The target was an antibiotic biosynthesis monooxygenase from Actinomycetota (the sequence may be one domain of it), and the binder was a nanobody. Residues are numbered sequentially along each chain, not by an antibody scheme.

Target sequence: MDPLYLVAVIKPKAEGAATVREFLDSMIAATRDEDGCEMYDLVVGDDDPSTWLMIEKWSSREHWDAHMVTPHVAKGNEALAGLLREPTELRFYSAK

Starting nanobody sequence: QVQLVETGGGLVQTGGSLRLSCKASGRTDIIIVMGWFRQAPGKERDFVAKINWRLGSTTYADSVKGRFTISRDNASNMVYLLMNNLKPEDTAVYYCAASKRFGDGVVEPKDYDYWGQGTQVTVSS

Computed backbone of the complex, before any changes:
Amino acid sequence: MDPLYLVAVIKPKAEGAATVREFLDSMIAATRDEDGCEMYDLVVGDDDPSTWLMIEKWSSREHWDAHMVTPHVAKGNEALAGLLREPTELRFYSAK
Amino acid sequence: QVQLVETGGGLVQTGGSLRLSCKASGRTDIIIVMGWFRQAPGKERDFVAKINWRLGSTTYADSVKGRFTISRDNASNMVYLLMNNLKPEDTAVYYCAASKRFGDGVVEPKDYDYWGQGTQVTVSS
């Protein structure tokens, strides 16, 4: 199976950032327990601290597909509603 | 990357129905949300409906709620818009769009990365 690499680009509104961070900490814990989750790390842009990235590696596309239909992903979508400057963008990458 | 082709537009009388189809091809594995937008002459492109590609959850603009239904067939990479009880104000070019973005807020044209060519819907009095 080919591993899947992706980055989720998360742009919290200033007034929502603490709430977004609290929820992301909970989602990170749940996601790291999922089958096939190899990396799930929240990082901040040193040059733009208002933009956060979730750096992700999954054992396969199928593992990530299963992740996307979990209750904790659905709960995240609801909890973050209205707290982001724009909807989270997903960028997919291949190992070089 | 992703190509979208709309079909099914045309001329219909007030109260009538049409079904629009959108075929997605290319890198469809990156699609998170599919949507329909419409643009009347002299107006901006307006949100109509969206569907989460994998979850199937739907969202509608208030002006079409109860009259329009978005649906998908992932096996054929198709998205549909069933438009019932059409009104003259529904006259517009309808665009299929695809987004790499996730969340309830994926409702503006700038949130969508790929667009079809558009199909004309004209509702006569």

Structures and outcomes alike were computed, not measured: each effect on binding was inferred from how a structure prediction model scored the modelled interface.

The mutation Arg101→Ile, in CDR3 of the starting nanobody, made the modelled interface deteriorate sharply. Arg101 had formed salt bridges with the target's Glu86 and Glu89, its side chain had hydrogen-bonded to the backbone of target Pro87, and it had packed against Pro87, Thr88 and Glu89. The model gave no reliable placement for Ile101, so its new contacts could not be described. A likely reason for the loss is that isoleucine has no charge to offer the two glutamates. The starting design remained the running best.

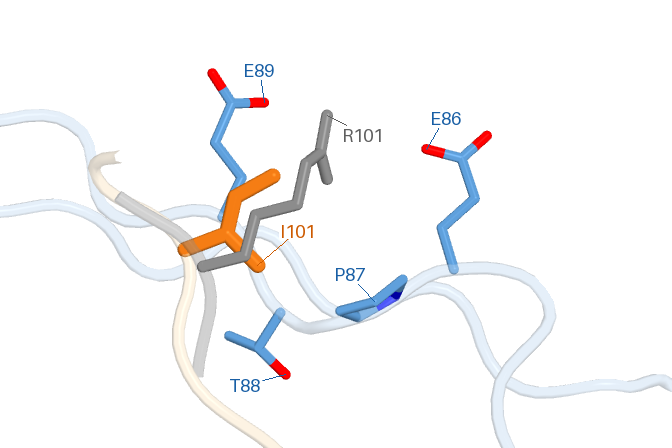
Close-up of Arg101→Ile, with the old side chain in gray, the new one in orange and the target's Glu86, Pro87, Thr88 and Glu89 in blue. The close-ups each come from a single predicted structure, whose polar contacts are dashed; the text counts only contacts that most of the models share.

The mutation Ile32→Gln, in CDR1, was predicted to make the nanobody bind more tightly than the starting design. Ile32 had packed on the target's Leu90, and Gln32 kept that contact despite being polar. The visible change was at the binder's Arg54, in CDR2, which now also packed against target residues Trp64, Met68 and Val69. That extra packing may have contributed to the gain, since the contact at position 32 itself was unchanged. Gln32 was carried forward in the new running best.

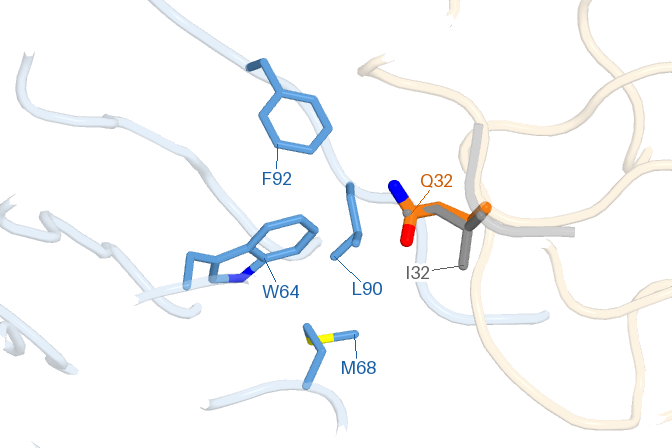
Close-up of Ile32→Gln, with the target's Trp64, Met68, Leu90 and Phe92.

The mutation Arg101→Met, tested on the Gln32 design, sent computed binding down by a large margin. Met101 still packed on the target's Pro87, Thr88 and Glu89, as Arg101 had, but the salt bridges to Glu86 and Glu89 and the side-chain hydrogen bond to the backbone of Pro87 were gone. The neighboring Lys100 of the binder also lost its salt bridge with Glu89. Because the packing survived, the loss of charge pairing was the more probable cause. The running best was unchanged.

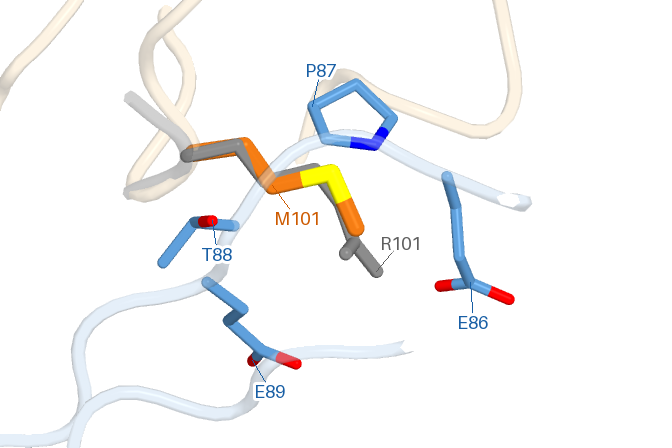
Close-up of Arg101→Met, with the target's Glu86, Pro87, Thr88 and Glu89.

The mutation Asp29→Asn, in CDR1, was expected to give a weaker binder than the running best. Asp29 had made a backbone hydrogen bond to the target's Arg61 and a salt bridge with the same residue. Asn29 kept the backbone hydrogen bond and packed on Arg61, but, being neutral, it could not form the salt bridge. Losing that charge pair plausibly accounted for the decline. Asp29 was retained.

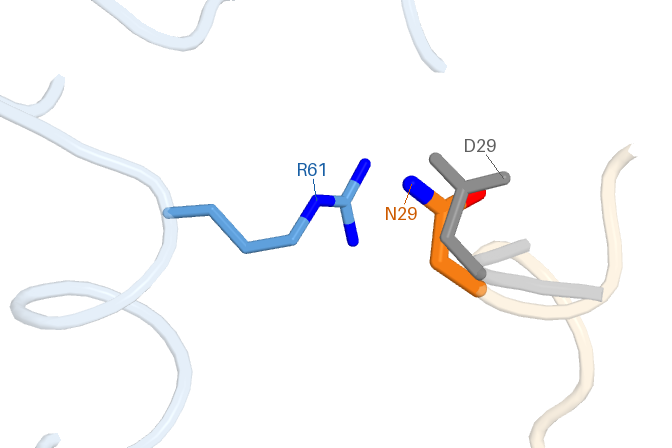
Close-up of Asp29→Asn, with the target's Arg61.

The mutation Arg101→Leu made the modelled interaction much weaker than in the running best. Arg101 had still been engaging target residues Glu86 and Glu89 through salt bridges and the Pro87 backbone through a side-chain hydrogen bond. The pose of Leu101 was too uncertain to read. Like isoleucine and methionine, leucine is uncharged, which probably left the acidic pair without a partner. Arg101 stayed in place.

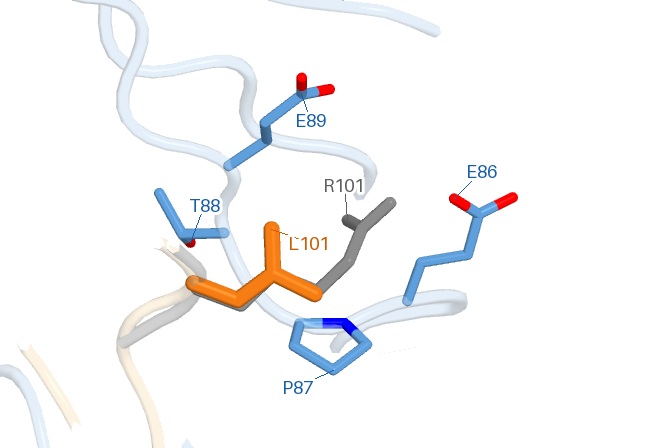
Close-up of Arg101→Leu, with the target's Glu86, Pro87, Thr88 and Glu89.

The mutant combining Asp29→Leu, Leu55→Thr, Lys100→Gly and Gly103→Ile was predicted to bind far more weakly than the running best. In the parent, Asp29 had paired with the target's Arg61, Leu55 in CDR2 had packed on Val69, and Lys100 in CDR3 had formed a salt bridge with Glu89 and a backbone-to-backbone hydrogen bond with Leu90. Gly103 had made only marginal contact with target Asn77. None of the four new residues was placed with confidence, and the result could not be assigned to any one of them. All four mutations were dropped.

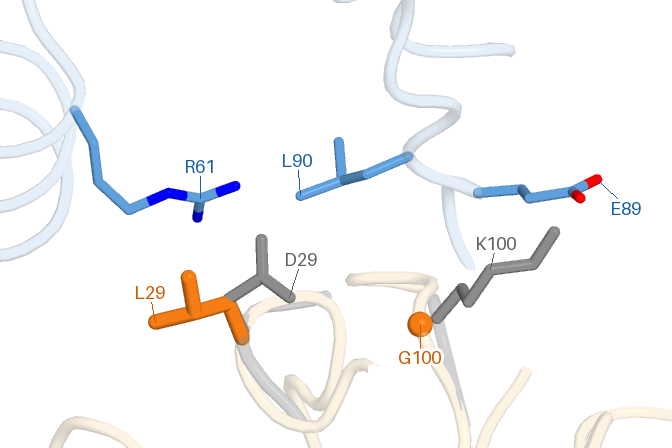
Close-up of Asp29→Leu and Lys100→Gly, with the variant laid onto the earlier design's pose and the target's Arg61, Glu89 and Leu90 shown.

The mutation Ile30→Arg, in CDR1, lowered computed binding relative to the running best. Ile30 had packed on the target's Phe92, and Arg30 did so too. Elsewhere, Asp104 of the binder gained a backbone hydrogen bond to target Asn77, and Asp113 no longer lay near the like-charged Glu89, but Lys100 lost its salt bridge with Glu89. A charged side chain was probably a poorer match than isoleucine for the nonpolar ring of Phe92. Ile30 was kept.

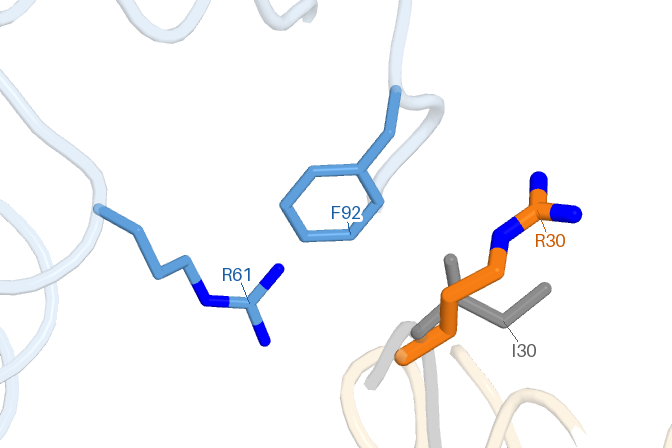
Close-up of Ile30→Arg, with the target's Arg61 and Phe92.

The mutation Gly105→Glu, in CDR3, improved the modelled interface over the running best. Gly105 had only brushed the target's Pro87. The side chain of Glu105 instead formed a hydrogen bond to the backbone of target Gly82. This new polar contact, which glycine has no side chain to make, was the likely source of the improvement. Glu105 joined Gln32 in the new running best.

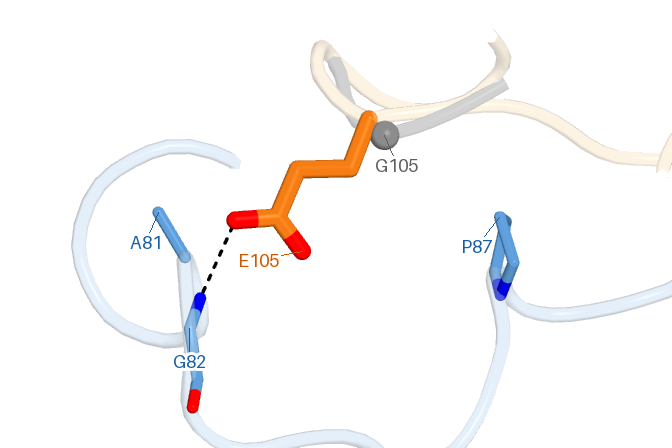
Close-up of Gly105→Glu, with the target's Ala81, Gly82 and Pro87.

The mutation Ile30→Glu caused a large predicted loss of binding against the running best. Glu30 remained packed on the target's Phe92, just as Ile30 had been, so the listed contact alone did not explain the drop. As with arginine at this position, placing a charge against an aromatic, nonpolar residue was probably unfavorable. Ile30 was again retained.

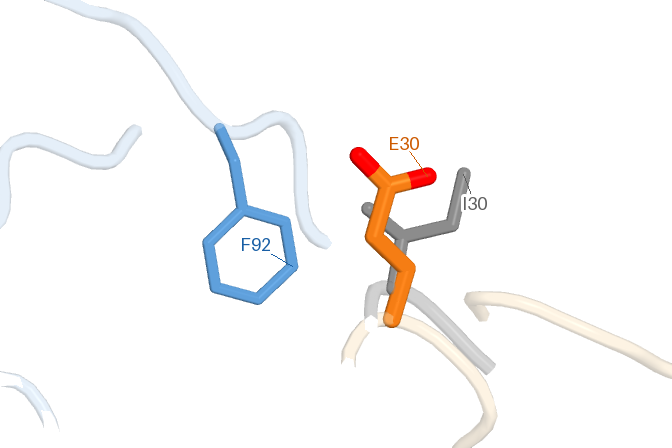
Close-up of Ile30→Glu, with the target's Phe92.

The mutant carrying Asp29→Gly, Arg54→Tyr, Arg101→Val and Glu105→Asp was expected to be a much weaker binder than the running best. The parent's Asp29 had paired with the target's Arg61. Its Arg54 had formed a salt bridge with Asp65 and packed on Trp64, Met68 and Val69, although it also sat close to the like-charged Arg61. Arg101 had held Glu86 and Glu89, and Glu105 had reached the Gly82 backbone. The model placed none of the replacements confidently. Removing Arg101 probably contributed, given the earlier single mutants there, but the shares of the other mutations remained unknown. None was carried forward.

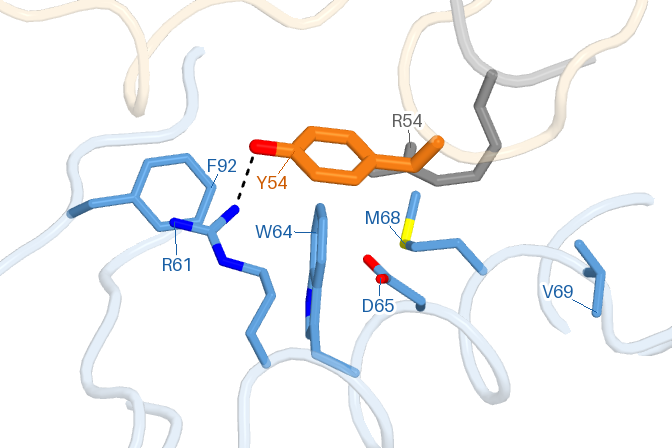
Close-up of Arg54→Tyr, with the target's Arg61, Trp64, Asp65, Met68, Val69 and Phe92.

The mutant with Asp29→Ser, Gln32→Leu, Leu55→Ile and Val107→Ile showed a severe deterioration of the modelled interface relative to the running best. Ser29 kept the backbone hydrogen bond to the target's Arg61 but lost Asp29's salt bridge. Leu32 packed on Trp64 as well as Leu90, whereas Gln32 had packed on Leu90 alone. Ile55 touched Met68 and Val69 only lightly, and position 107 had no steady target contact before or after. Arg54 also lost its packing on Val69, while Asp113 moved out of reach of like-charged Glu89. The missing salt bridge may have contributed, but the combination did not separate the effects. The running best stood.

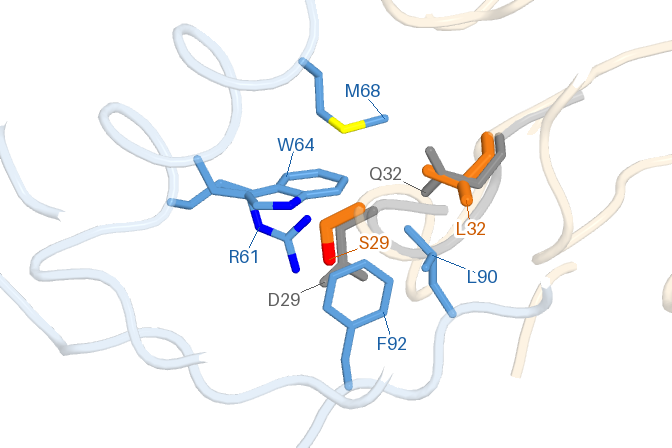
Close-up of Gln32→Leu and Asp29→Ser, with the target's Arg61, Trp64, Met68, Leu90 and Phe92.

The mutant with Asp29→Leu, Lys100→Arg, Arg101→Leu and Phe102→Trp left computed binding about level with the running best. Leu29 exchanged Asp29's polar contacts with the target's Arg61 for packing on Arg61, Trp64 and Phe92. Arg100 preserved both the salt bridge with Glu89 and the backbone-to-backbone hydrogen bond with Leu90, and also packed on Glu89. Leu101 packed on Pro87 and Glu89 without Arg101's salt bridges or hydrogen bond. Trp102 kept Phe102's backbone-to-backbone hydrogen bond with Thr88, but packed on Met68, Val73, Gly76 and Asn77 rather than Asn77, Thr88 and Leu90. Since Arg101→Leu alone had been strongly unfavorable in an earlier background, the other changes may have compensated; which of them did so was unclear. The mutant was not adopted.

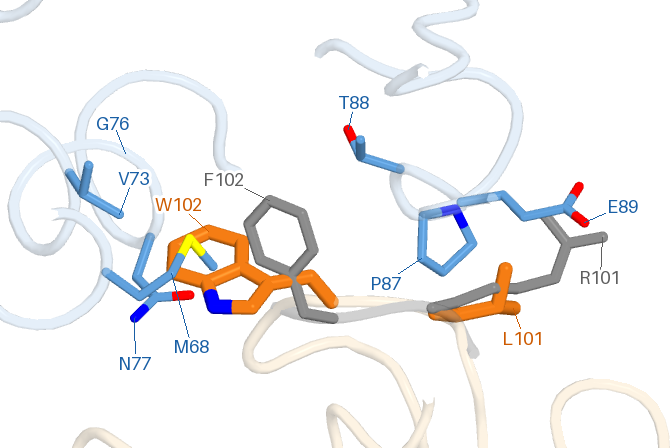
Close-up of Phe102→Trp and Arg101→Leu, with the target's Met68, Val73, Gly76, Asn77, Pro87, Thr88 and Glu89.

The mutant with Gln32→Tyr, Arg54→Met, Arg101→Asn and Glu105→Trp was predicted to bind far more weakly than the running best. The parent side chains had packed on the target's Leu90 (Gln32), formed a salt bridge with Asp65 (Arg54), paired with Glu86 and Glu89 (Arg101), and hydrogen-bonded to the Gly82 backbone (Glu105). No trustworthy positions emerged for the new ones. Three charged residues had become neutral, which could have cost the interface its ionic contacts, but no single mutation could be blamed. All four were discarded.

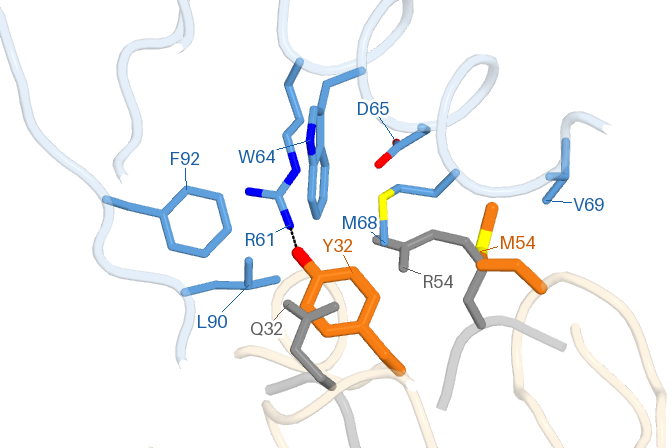
Close-up of Arg54→Met and Gln32→Tyr, with the target's Arg61, Trp64, Asp65, Met68, Val69, Leu90 and Phe92.

The mutation Asp29→Ser, now on its own, weakened the modelled interaction relative to the running best. Ser29 retained the backbone hydrogen bond to the target's Arg61, while the salt bridge disappeared. The result resembled that of Asp29→Asn and again suggested that a small polar but neutral side chain was a poor substitute for aspartate. Asp29 remained.

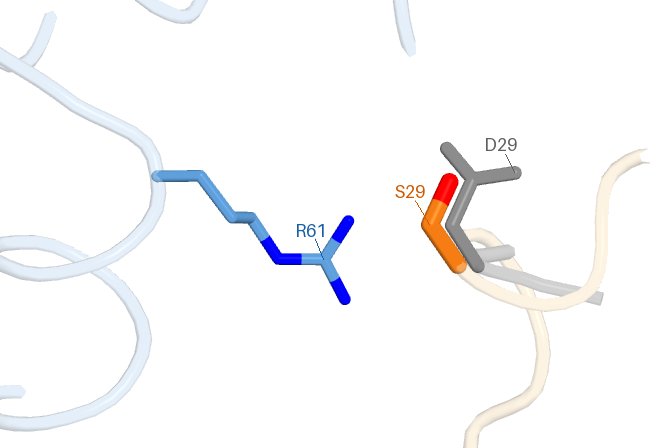
Close-up of Asp29→Ser, with the target's Arg61.

The mutation Lys100→Gly, also isolated this time, produced a large drop in computed binding from the running best. Gly100 maintained the backbone-to-backbone hydrogen bond with the target's Leu90, but the salt bridge between Lys100 and Glu89 was lost. The positive side chain therefore appeared to matter beyond the backbone contact. Lys100 was kept.

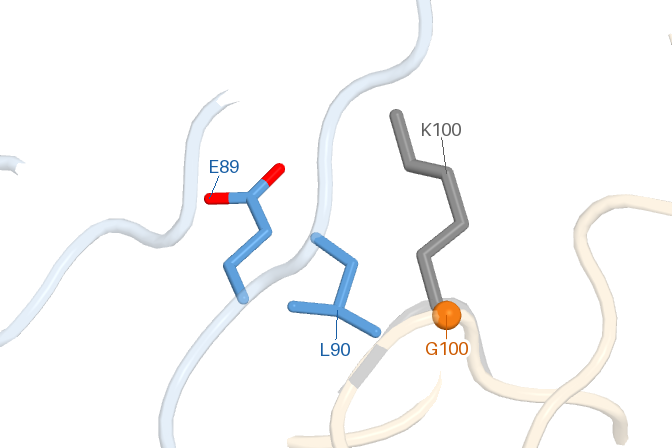
Close-up of Lys100→Gly, with the target's Glu89 and Leu90.

The mutant combining Asp29→Leu, Asn52→Met, Asp104→Leu and Asp111→Tyr was expected to be a much stronger binder than the running best. Leu29 gave up Asp29's hydrogen bond and salt bridge with the target's Arg61, and packed on Arg61, Trp64 and Phe92. Met52, in CDR2, grazed Asn77, where Asn52 had made no steady contact. Leu104, at another previously unengaged position, packed on Asn77 and Glu78 and made a backbone hydrogen bond to Asn77. Tyr111 packed on Glu86 as well as Pro87, which Asp111 had already touched. Leu55 gained packing on Ala74, and Phe102 shifted from Thr88 and Leu90 toward Val73. Greater nonpolar contact probably helped, but the four mutations were not separated. All were carried forward.

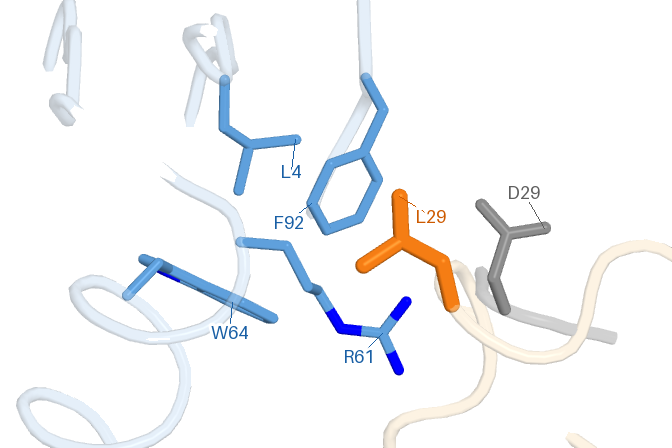
Close-up of Asp29→Leu, with the target's Leu4, Arg61, Trp64 and Phe92.

This mutant was the overall best, with Leu29, Gln32, Met52, Leu104, Glu105 and Tyr111 replacing the starting residues. It was predicted to bind far more tightly than the starting nanobody.

Final nanobody sequence: QVQLVETGGGLVQTGGSLRLSCKASGRTLIIQVMGWFRQAPGKERDFVAKIMWRLGSTTYADSVKGRFTISRDNASNMVYLLMNNLKPEDTAVYYCAASKRFGLEVVEPKYYDYWGQGTQVTVSS

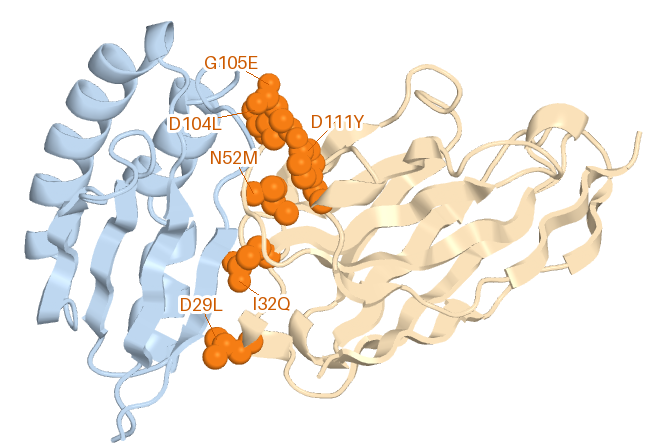
The whole final complex, with the target in pale blue, the binder in pale orange and the side chains that differ from the start as orange spheres.

For this target, the predictions favored a binder with positive charge at the center of CDR3. Arg101 faced the target's Glu86 and Glu89, and each uncharged replacement tested alone was strongly unfavorable; leucine broke even only alongside other mutations. Lys100 was similarly valuable opposite Glu89. Glycine there was costly, while arginine preserved the contacts in a mutant that came out level.

In CDR1, position 30 favored a nonpolar side chain against Phe92, and either charge was unfavorable. Position 32 favored glutamine over isoleucine; leucine and tyrosine appeared only in losing combinations. At position 29, asparagine and serine were worse than aspartate. Leucine offered a nonpolar alternative, but its results ranged from much worse to much better depending on its companions, so its own value remained open.

In CDR2, Arg54 and Leu55 were worth keeping for their contacts with Asp65 and the nonpolar helix surface, although their replacements were tested only in groups. Elsewhere in CDR3, an aromatic residue suited position 102, and glutamate at 105 was favored over glycine for its reach to Gly82. Leu104 and Tyr111, with Met52 in CDR2, were promising as a set with Leu29, not as individually proven gains. Above all, the predictions advised against neutralizing the basic pair at 100 and 101 or placing a charge against Phe92.